Interviewer: The target is a tripartite tricarboxylate transporter substrate binding protein from bacteria, and the binder is a 68-residue minibinder.
Target sequence: MKKMIMIGLGLVLAATLAGPTDAAEYPSRPITFLTMTQPGAQIDRLARGMAQRFSKILGQPINVKNVTGSHGTVMATELSRAKADGYSIGITSATPFTYEPHYNKLTYTYDDFDYLTLLALNSSGFIAKGDAPWKTLKEAFAWARKNNNSTLNAMFHGADDRDALMRMAKKEGVRLALLPSKGGPSVIQAVTGGHVHIGYVGAILYKFVEAGTIKLIAAALGERLPPIPDVPTLREQGYDEKIEMIVVLVAPKGLDAAVKAKLLAAANTLANNPETKTFITENLKMRPVTWGEEYADKAMKDMFDTFGEQAKNR
Starting design: MSNYFSIGIDPDDPFLDEFLDLYEKAVEEHGGDLDKAFAQIYQLAKKHPDKYPYTPENEEEADRFYSR

Computed backbone of the complex, before any changes:
């Protein structure tokens, strides 16, 4: 009973506490979801709705932390430095991981993260004032060649939509006067106020198109927006461009396999719940995507490589 | 052929609100002439590159275009 029993009992207790205990007890405290946008923005609303749903499944509170700045690279930098223990998780745009590394000197790389799943695709497009004389982006370029000193004034949201517009304008022989936006509401205000000719905006566009205060002149996704089926995509207008606002669930590289498995199982439970799709598509007016790690790894890598090739050709 | 100009200011930059307010005033001052308004704000950004980062593809072309 003496030395061997005490050693054997201690080793058994240590093995059960050390090895499987971290994974078996995950989560054992509140989780933080980091996101790149201000409170109330579209991605923030998704992050908060997912935090509530994940919290119910995982049995711990999930708090949303808004980390703004530099097209999401401030948030991605903070996430890259967090412990890979499952308590700091990004729920945010894919852009800081797929686009920004090709255009900025950053302290993180694409490979510093585990991409757990895609969650949603934000609907987006280019808009003009409701009474603008053009119905498509191609027509807006044609107008600009003859007016306003061959210049089109535009408000952009981020580097990816800005750079896509710059490539299209170069193809069309049109100058751009580009202004940054504070977000979708700012773009709507500037376009309706006549401060710019066009702007890029997400799913907030639907209510203003319905009201007739703006019109959609290009769908920026790979397919038309179902609520506005008569407006062609950028590709249908003859541009080899698409701008996809994808939201990803992402962690620092090196999650323990059992911790990752619990996160992915929770995500799969949500993916199979019809209420999750209703929240994304009807409440947030976002587009559904395929969930899961295998698809996320492929889609994120494809985006990263595509943007890398574009950066070499600039 | 380079056919675009950009004022490269970060959306979260502390000077963004001031810059956009000055642009809106320039639009009003020029009676809604967006070309003249942008030309005015371009000169402001060029004078203050530490506040309003300026990122034209071709600076000489942009200077010639907006110096009128």
């Amino acid at each position: 009973m003496k030395k061997m029993i005490m050693i054997g009992l201690g080793l058994v207790l240590a093995a059960t506490l050390a090895g499987p205990t971290d994974a078996a007890e995950y989560p054992s405290r509140p989780i933080t979801f980091l996101t790149m946008t201000q409170p109330g923005a579209q991605i923030d609303r998704l992050a908060r709705g997912m935090a509530q749903r994940f919290s119910k499944i995982l049995g711990q509170p999930i708090n949303v932390k808004n980390v703004t700045g530099s097209h999401g690279t401030v948030m991605a930098t903070e996430l890259s430095r967090a412990k890979a223990d499952g308590y700091s998780i990004g729920i945010t745009s894919a852009t800081p991981f797929t686009y920004e590394p090709h255009y900025n000197k950053l302290t993180y790389t694409y490979d510093d993260f585990d991409y757990l799943t895609l969650l949603a695709l934000n609907s987006s497009g280019f808009i003009a004032k409701g009474d603008a004389p053009w119905k498509t982006l191609k027509e807006a370029f044609a107008w600009a060649r003859k007016n306003n000193n061959s210049t089109l004034n535009a408000m952009f949201h981020g580097a990816d939509d800005r750079d896509a517009l710059m490539r299209m304008a170069k193809k069309e022989g049109v100058r751009l006067a580009l202004l940054p936006s504070k977000g979708g509401p700012s773009v709507i205000q500037a376009v309706t106020g006549g401060h710019v000719h066009i702007g890029y905006v997400g799913a907030i566009l639907y209510k203003f198109v319905e009201a007739g205060t703006i019109k959609l002149i290009a769908a920026a996704l790979g397919e038309r927006l179902p609520p506005i089926p008569d407006v062609p995509t950028l590709r249908e207008q003859g541009y080899d461009e698409k701008i996809e606002m994808i939201v990803v669930l992402v962690a620092p590289k090196g999650l323990d396999a059992a911790v990752k498995a619990k996160l992915l199982a929770a995500a799969n439970t949500l993916a199979n719940n019809p209420e999750t799709k209703t929240f994304i598509t009807e409440n947030l007016k976002m587009r559904p995507v395929t969930w899961g790690e295998e698809y996320a790894d492929k889609a994120m890598k494809d985006m990263f490589d595509t943007f890398g090739e574009q950066a070499k050709n600039r | 052929m380079s056919n675009y100009f950009s004022i490269g200011i970060d959306p979260d930059d502390p000077f963004l609100d001031e810059f956009l307010d000055l642009y809106e005033k320039a639009v009003e001052e020029h009676g809604g002439d967006l070309d003249k308004a942008f030309a005015q704000i371009y000169q402001l950004a060029k004078k203050h590159p530490d506040k309003y980062p300026y990122t034209p593809e071709n600076e000489e072309e942009a200077d010639r275009f907006y110096s009128r």
How does the starting design sit?

Designer: Its first strand runs along the target's strand at Arg175 to Pro180, with backbone hydrogen bonds from Asn3, Phe5 and Ile7 to the target's Leu176 and Leu178. Helix 1 lies over the target's Leu179, Lys182 and His195. Helix 2 places Leu34 among Asn153, His195, Val196 and His197, while helix 3 brings Glu61 and Phe65 to Arg175. All of this is computed: a model predicts the interfaces and scores them, and nothing here is measured.

Interviewer: The first mutant combines Val27 to Glu, Phe38 to Tyr and Phe65 to Ile. In the parent sequence, Val27 touches the target's His195, Phe38 covers Ala177 and Leu179, and Phe65 rests on Asn149 and Arg175. Would these mutations strengthen how the binder grips the target?

Designer: No, the predicted grip is far weaker, and the parent sequence stays. The model no longer settles on a binding pose, so there are no new contacts to read. One plausible cause is the charge Glu27 brings to a spot held by a greasy side chain, but the three mutations can't be separated.

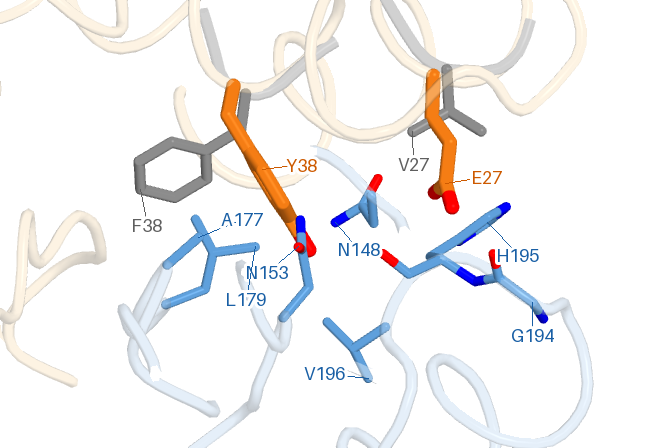
Val27 to Glu and Phe38 to Tyr, with old side chains gray, new ones orange and target residues blue, including Ala177, Leu179 and His195. Throughout, dashed lines are the polar contacts of just the one model drawn; the description keeps to bonds found in a majority of the models.

Interviewer: Next, Ser6 to Val with Ile9 to Leu. Ser6 sits on the target's Leu178, and Ile9 just grazes Pro180. Is this pair deleterious to binding?

Designer: No, it is predicted to be neutral, and the parent sequence is kept. Val6 reaches Phe156 as well as Leu178, while Leu9 still only grazes Pro180. Elsewhere, Tyr23 gains a hydrogen bond to Asn153, but Asp12 and Asp35 each lose one, to Gly69 and Asn149. The gains and losses may simply offset.

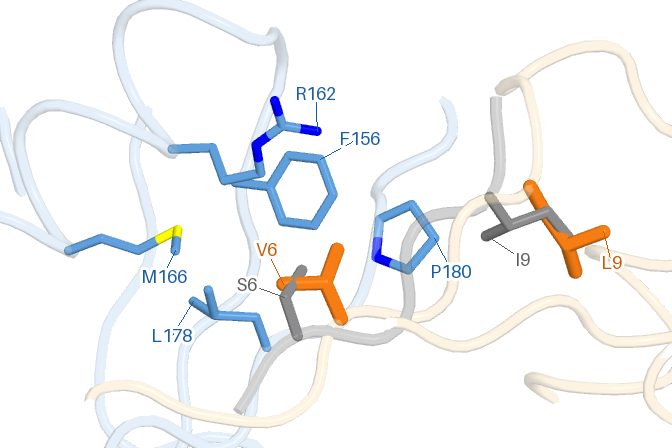
Ser6 to Val and Ile9 to Leu, near the target's Phe156, Met166, Leu178 and Pro180.

Interviewer: Now Phe5 to Trp and Leu34 to Asn. Phe5 lies against Arg175 and pairs through its backbone with Leu176 and Leu178. Leu34 fills the space between Asn153, His195, Val196 and His197. Do these favour or disfavour binding?

Designer: They strongly disfavour it, by prediction, and the pose is lost. The parent sequence is unchanged. Asn34 is polar where Leu34 offers a greasy surface, which may be part of the problem, though Trp5 could equally be to blame.

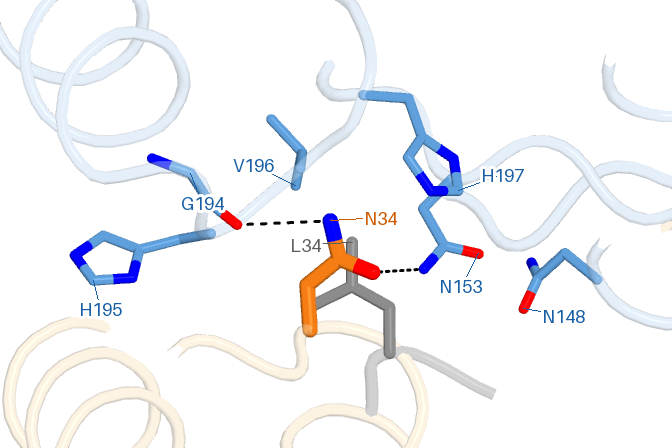
Leu34 to Asn, near the target's Asn153, His195, Val196 and His197.

Interviewer: Asn3 to Phe comes with Phe65 to Asn. Asn3 touches Arg175 and pairs with the backbone of Leu176, and Phe65 covers Asn149 and Arg175. Is the pair likely to be harmful?

Designer: Yes, it is likely very harmful: the model finds no dependable pose, so the parent sequence stands. Asn65 lacks the flat ring that lies over Arg175, a likely loss, but Phe3 arrives at the same time and its share is unknown.

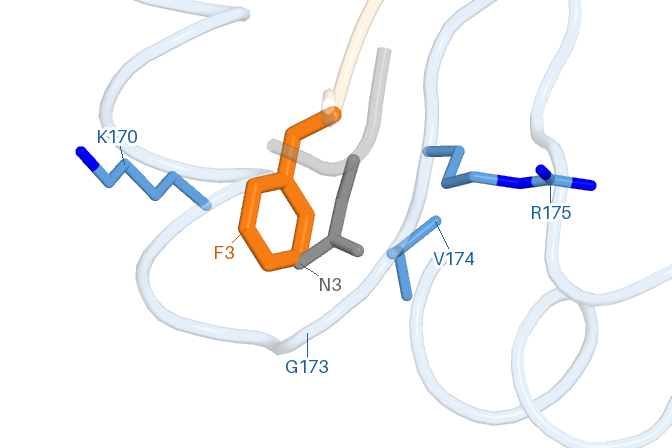
Asn3 to Phe, near the target's Lys170, Gly173, Val174 and Arg175.

Interviewer: Asp10 to Glu and Phe19 to Trp. Asp10 hydrogen-bonds to Ser70, both side chain and backbone, and Phe19 packs against Leu179. Would this strengthen the grip?

Designer: No, it is expected to weaken it greatly, again with no settled pose, and it is not adopted. Both new side chains are larger than the ones they replace, so a tight fit may be disturbed at either place.

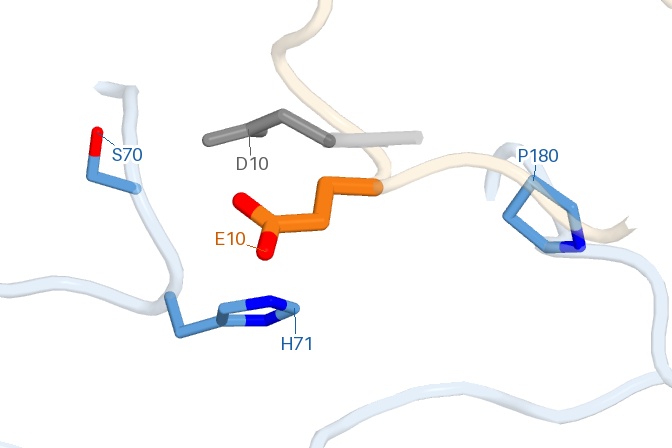
Asp10 to Glu, near the target's Ser70, His71 and Pro180.

Interviewer: Ser6 to Leu and Leu34 to Ser. Ser6 still touches Leu178, and Leu34 still sits among Asn153, His195, Val196 and His197. Is that deleterious?

Designer: Yes, severely so in the model, which loses the pose. The parent sequence remains. Ser34 is too small and polar to replace Leu34's greasy bulk, a reasonable suspicion that the accompanying Leu6 keeps from being proof.

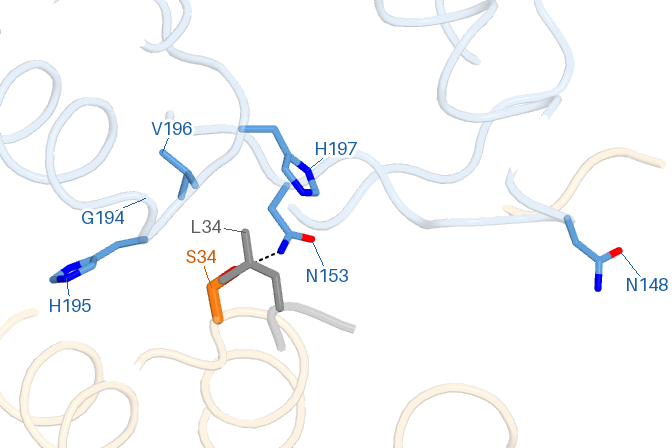
Leu34 to Ser, near the target's Asn153, His195, Val196 and His197.

Interviewer: Asn3 to Tyr and Glu61 to Asp. Asn3 touches Arg175 and pairs with Leu176; Glu61 forms a salt bridge with Arg175. Does this pair favour binding?

Designer: It favours predicted binding, so Tyr3 and Asp61 enter the parent sequence. Tyr3 keeps the backbone pairing and spreads over Lys170 and Gly173, while Asp61 loses steady contact. Ser2 and Leu34 gain backbone hydrogen bonds, to Arg175 and Asn153, and Tyr23 also bonds to Asn153. The larger Tyr3 side chain probably helps by covering more surface, but neither mutation is tested alone.

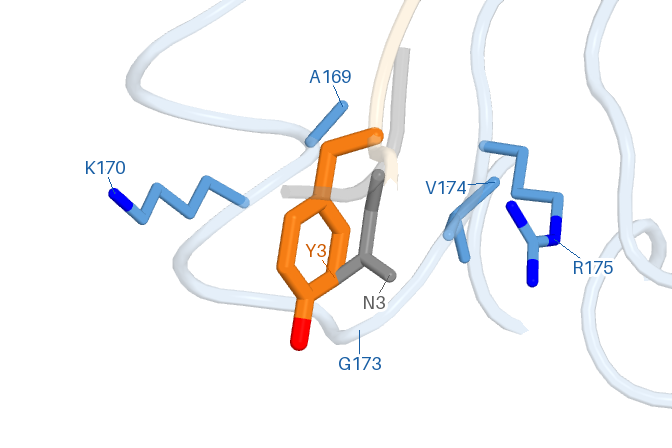
Asn3 to Tyr, near the target's Lys170, Gly173, Val174 and Arg175.

Interviewer: From that new parent sequence, Tyr4 to Arg and Glu57 to Gln. Tyr4 packs against Met166, and Glu57 makes only marginal contact with Lys170. Is this likely to be harmful?

Designer: Yes, likely harmful, and it is dropped. Arg4 still covers Met166, but Gln57 touches nothing steadily, Tyr3 loses Lys170 and its backbone pairing, and Ser2 loses its bond to Arg175. Both mutations make the binder more positive beside a basic patch of the target, so repulsion is a fair inference.

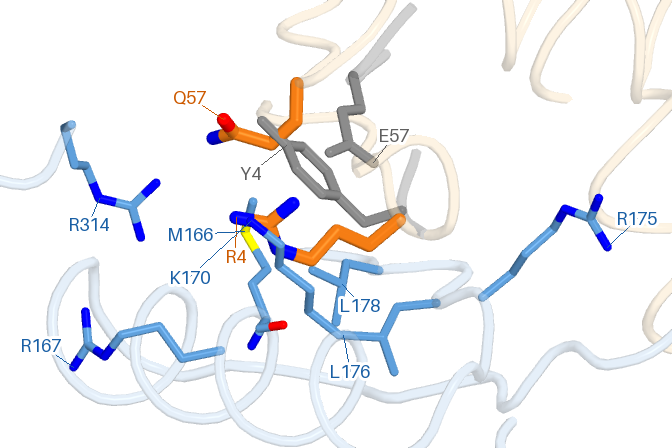
Tyr4 to Arg and Glu57 to Gln, near the target's Met166, Lys170, Arg175 and Leu176.

Interviewer: Tyr23 to Phe and Phe38 to Met. Tyr23 packs on Leu179 and His195 and hydrogen-bonds to Asn153 and to the backbone of His195. Phe38 covers Ala177 and Leu179. Would this strengthen the grip?

Designer: No, the predicted grip weakens drastically and the pose disappears, leaving the parent sequence as it was. Phe23 has no hydroxyl, so it cannot make Tyr23's hydrogen bonds. That is a likely cost, although Met38 changes too.

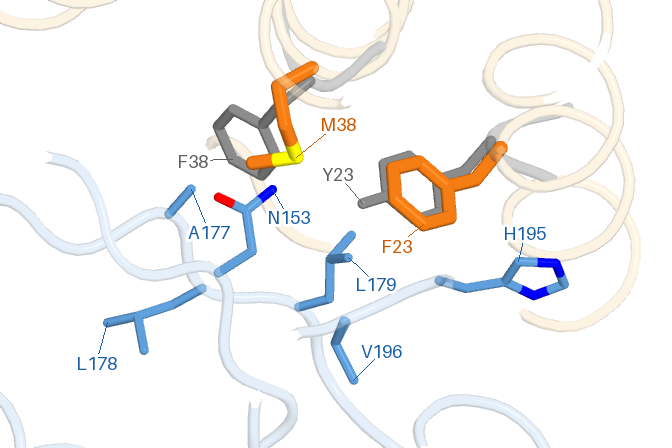
Tyr23 to Phe and Phe38 to Met, near the target's Asn153, Ala177, Leu179 and His195.

Interviewer: Ser6 to Val returns, now with Phe65 to His. Ser6 touches Leu178, and Phe65 lies on Asn149 and Arg175. Is the pair deleterious?

Designer: No, it is advantageous by prediction, and Val6 and His65 join the parent sequence. His65 keeps Phe65's contacts and adds a hydrogen bond to Thr151, Asp61 regains a salt bridge with Arg175, and Val6 makes only light contact. His65 may help by being both aromatic and polar, but the pair is not split.

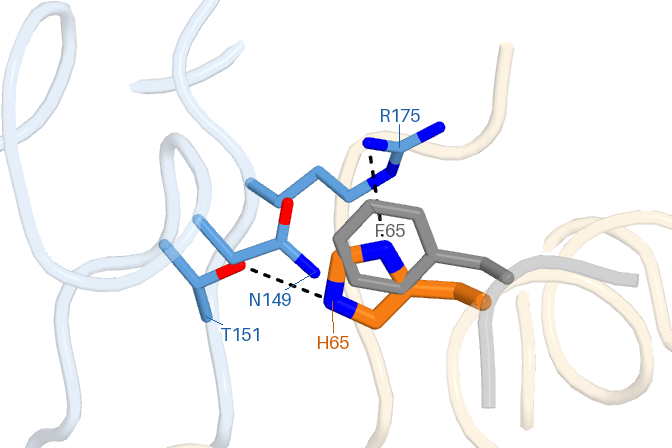
Phe65 to His, near the target's Asn149, Thr151 and Arg175.

Interviewer: Met1 to Asp and Leu34 to Gln. Met1 packs against Arg175. Leu34 holds its place among Asn153, His195, Val196 and His197, with a backbone hydrogen bond to Asn153. Favourable or not?

Designer: It disfavours binding heavily in the model, so the parent sequence stays. Asp1 only skims Arg175. Gln34 gains hydrogen bonds to Asn153, His197 and the backbone of Gly194, while Tyr23 loses Asn153 and Asp35 loses Asn148. Those contacts don't account for so large a drop; the cost of burying a polar side chain is one possibility.

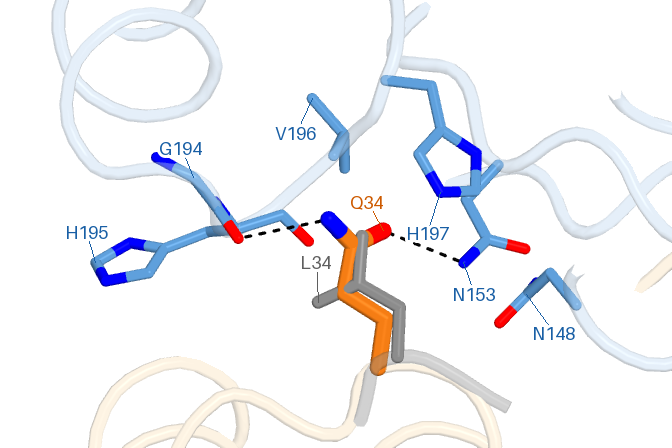
Leu34 to Gln, near the target's Asn153, Gly194, His195 and His197.

Interviewer: Tyr3 to Asn, Val6 to Ser and Tyr66 to Phe. Tyr3 packs on Lys170, Val6 lightly meets Phe156 and Leu178, and Tyr66 lightly meets Thr151 and Ala177. Likely harmful?

Designer: No, likely neutral, and not carried forward. Asn3 and Phe66 have no steady contact, while Ser6 moves onto Met166. The contacts don't explain why so little changes, though most of those replaced were slight to begin with.

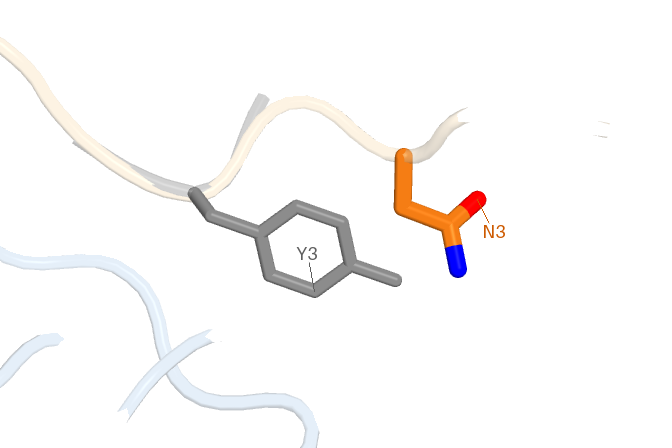
Tyr3 to Asn, with no target residue close enough to be drawn.

Interviewer: Tyr4 to Lys and Tyr23 to Trp. Tyr4 now lightly touches Leu176 and Leu178; Tyr23 still packs on Leu179 and His195 and bonds to Asn153 and the backbone of His195. Does this strengthen the grip?

Designer: No, it is predicted to weaken it badly, with no reliable pose, and the parent sequence holds. Trp23 is bulkier than Tyr23 and lacks its hydroxyl, a plausible cause, but Lys4 also adds positive charge near a basic patch.

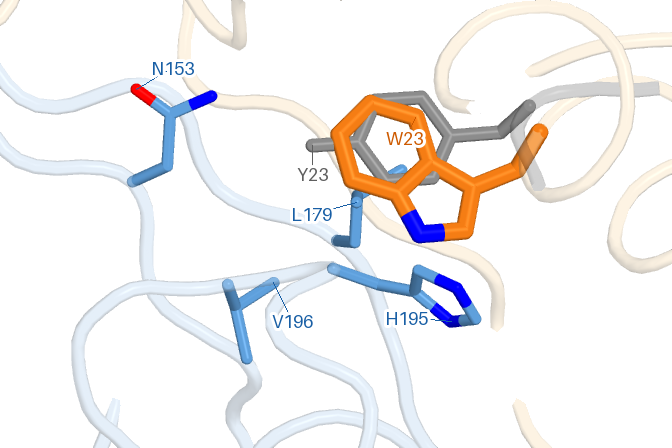
Tyr23 to Trp, near the target's Asn153, Leu179, His195 and Val196.

Interviewer: Ser2 to Ala and Tyr3 to Ser. Ser2 has a backbone hydrogen bond to Arg175, and Tyr3 packs on Lys170. Is this deleterious?

Designer: No, it is computed to be neutral, so the parent sequence is unchanged. Ala2 packs on Gly173 and Val174, and Ser3 hydrogen-bonds to Arg175 and pairs with the backbone of Leu176. These new contacts probably make up for the lost Tyr3 ring.

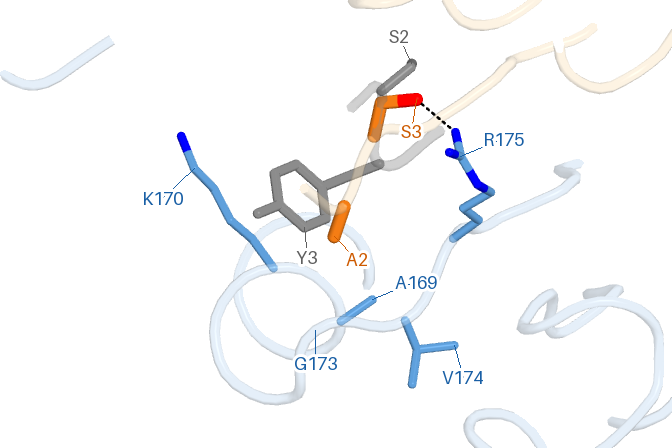
Ser2 to Ala and Tyr3 to Ser, near the target's Lys170, Gly173, Val174 and Arg175.

Interviewer: Gly8 to Asn, Phe38 to Met and Ala62 to Leu. Gly8 and Ala62 have no steady contact, and Phe38 covers Ala177 and Leu179. Do these favour binding?

Designer: They favour it, by prediction, and all three enter the parent sequence. Asn8 hydrogen-bonds to Arg162, Met38 covers the same two residues as Phe38, and Leu62 still touches nothing steadily. Ile7 gains Pro180, though Tyr23 loses Asn153. Asn8 probably helps by offering Arg162 a polar partner, but the credit remains shared.

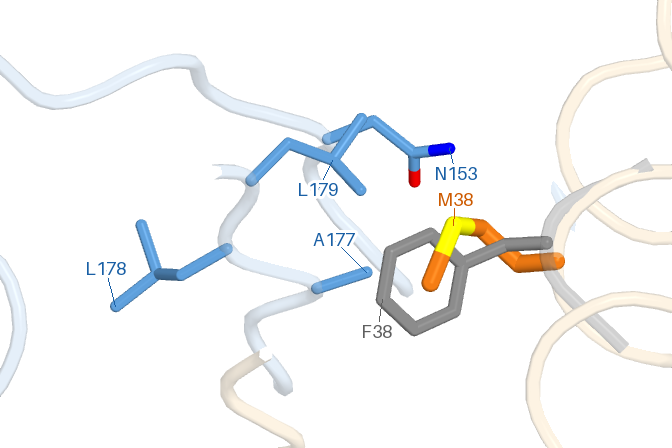
Phe38 to Met, near the target's Asn153, Ala177, Leu178 and Leu179.

Interviewer: Ser2 to Tyr, Tyr23 to Gly and His65 to Gln. Ser2 skims Arg175. Tyr23 packs on Leu179 and His195 and bonds to the latter's backbone. His65 packs on Asn149 and Arg175 and bonds to Asn149 and Thr151. Likely harmful?

Designer: Yes, likely very harmful: the predicted pose falls apart, and the parent sequence stays. Gly23 has no side chain to replace Tyr23's ring or hydroxyl, which probably matters, though Tyr2 and Gln65 may contribute.

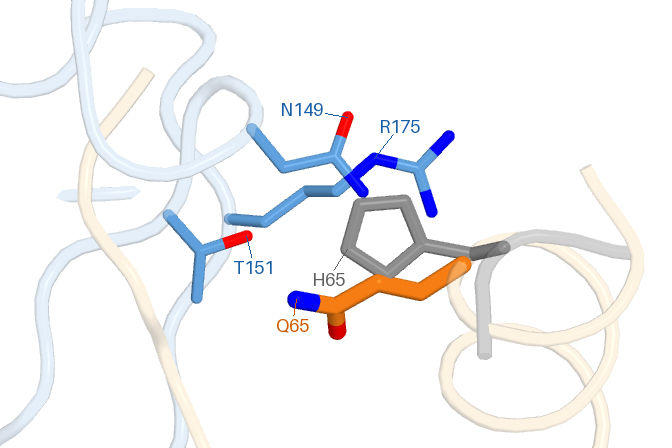
His65 to Gln, near the target's Asn149, Thr151 and Arg175.

Interviewer: Tyr23 to Phe and Glu24 to Asp. Tyr23 has the contacts just described, and Glu24 packs on His195. Would this strengthen the grip?

Designer: No, the model expects a weaker grip, and the parent sequence is retained. Phe23 still packs on Leu179 and His195 and adds Val196, and Asp24 hydrogen-bonds to His195. But Tyr23's bond to the backbone of His195 is gone, as are Asp35's contacts with Asn148. The missing hydroxyl is the likeliest reason, with Asp24 as a caveat.

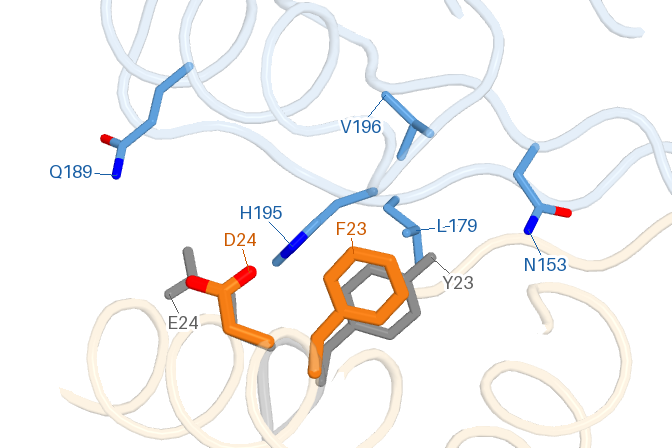
Tyr23 to Phe and Glu24 to Asp, near the target's Asn153, Leu179, His195 and Val196.

Interviewer: Which design stands as the overall best?

Designer: The parent sequence carrying Tyr3, Val6, Asn8, Met38, Asp61, Leu62 and His65. It is predicted to bind far better than the starting design.
Final design: MSYYFVINIDPDDPFLDEFLDLYEKAVEEHGGDLDKAMAQIYQLAKKHPDKYPYTPENEEDLDRHYSR

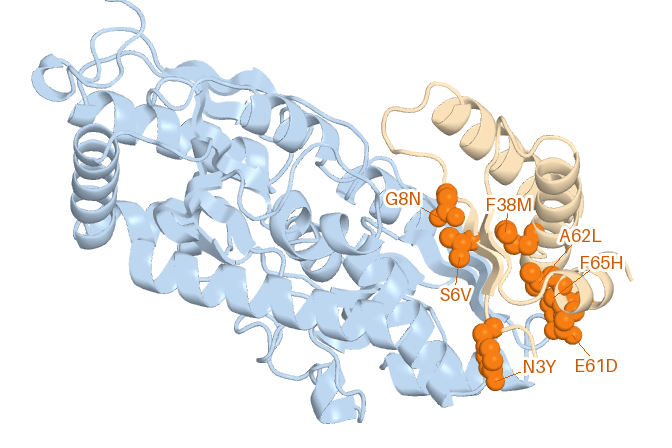
The whole final complex, target pale blue and binder pale orange, with the side chains that differ from the start as orange spheres.

Interviewer: So what does this target want from a binder?

Designer: The predictions favor a strand that pairs with the target's backbone at Leu176 and Leu178, backed by helices with well-matched side chains.

Position 34 wants a greasy side chain: Asn, Ser and Gln all come with large predicted losses, though always alongside another mutation. Position 23 wants Tyr, for both its ring and its hydroxyl. Phe, Trp and Gly all fare worse there, again in company. Position 38 accepts Phe or Met over Ala177 and Leu179, while Tyr appears only in a failing trio.

Position 65 seems to want an aromatic ring over Arg175, with His adding polar contacts; Ile, Asn and Gln all sit in mutants that lose the pose. Near Lys170, Arg175 and Lys182, acidic partners such as Asp61 and Asp17 suit the target's positive charge. Avoid Arg or Lys at position 4, where both accompany losses. Asn8 is a promising partner for Arg162, but it is untested alone.

Positions 3 and 6 look more forgiving. Asn or Ser at 3, and Ser or Val at 6, appear in mutants predicted to be about neutral, so effort is better spent on protecting positions 23, 34 and 65.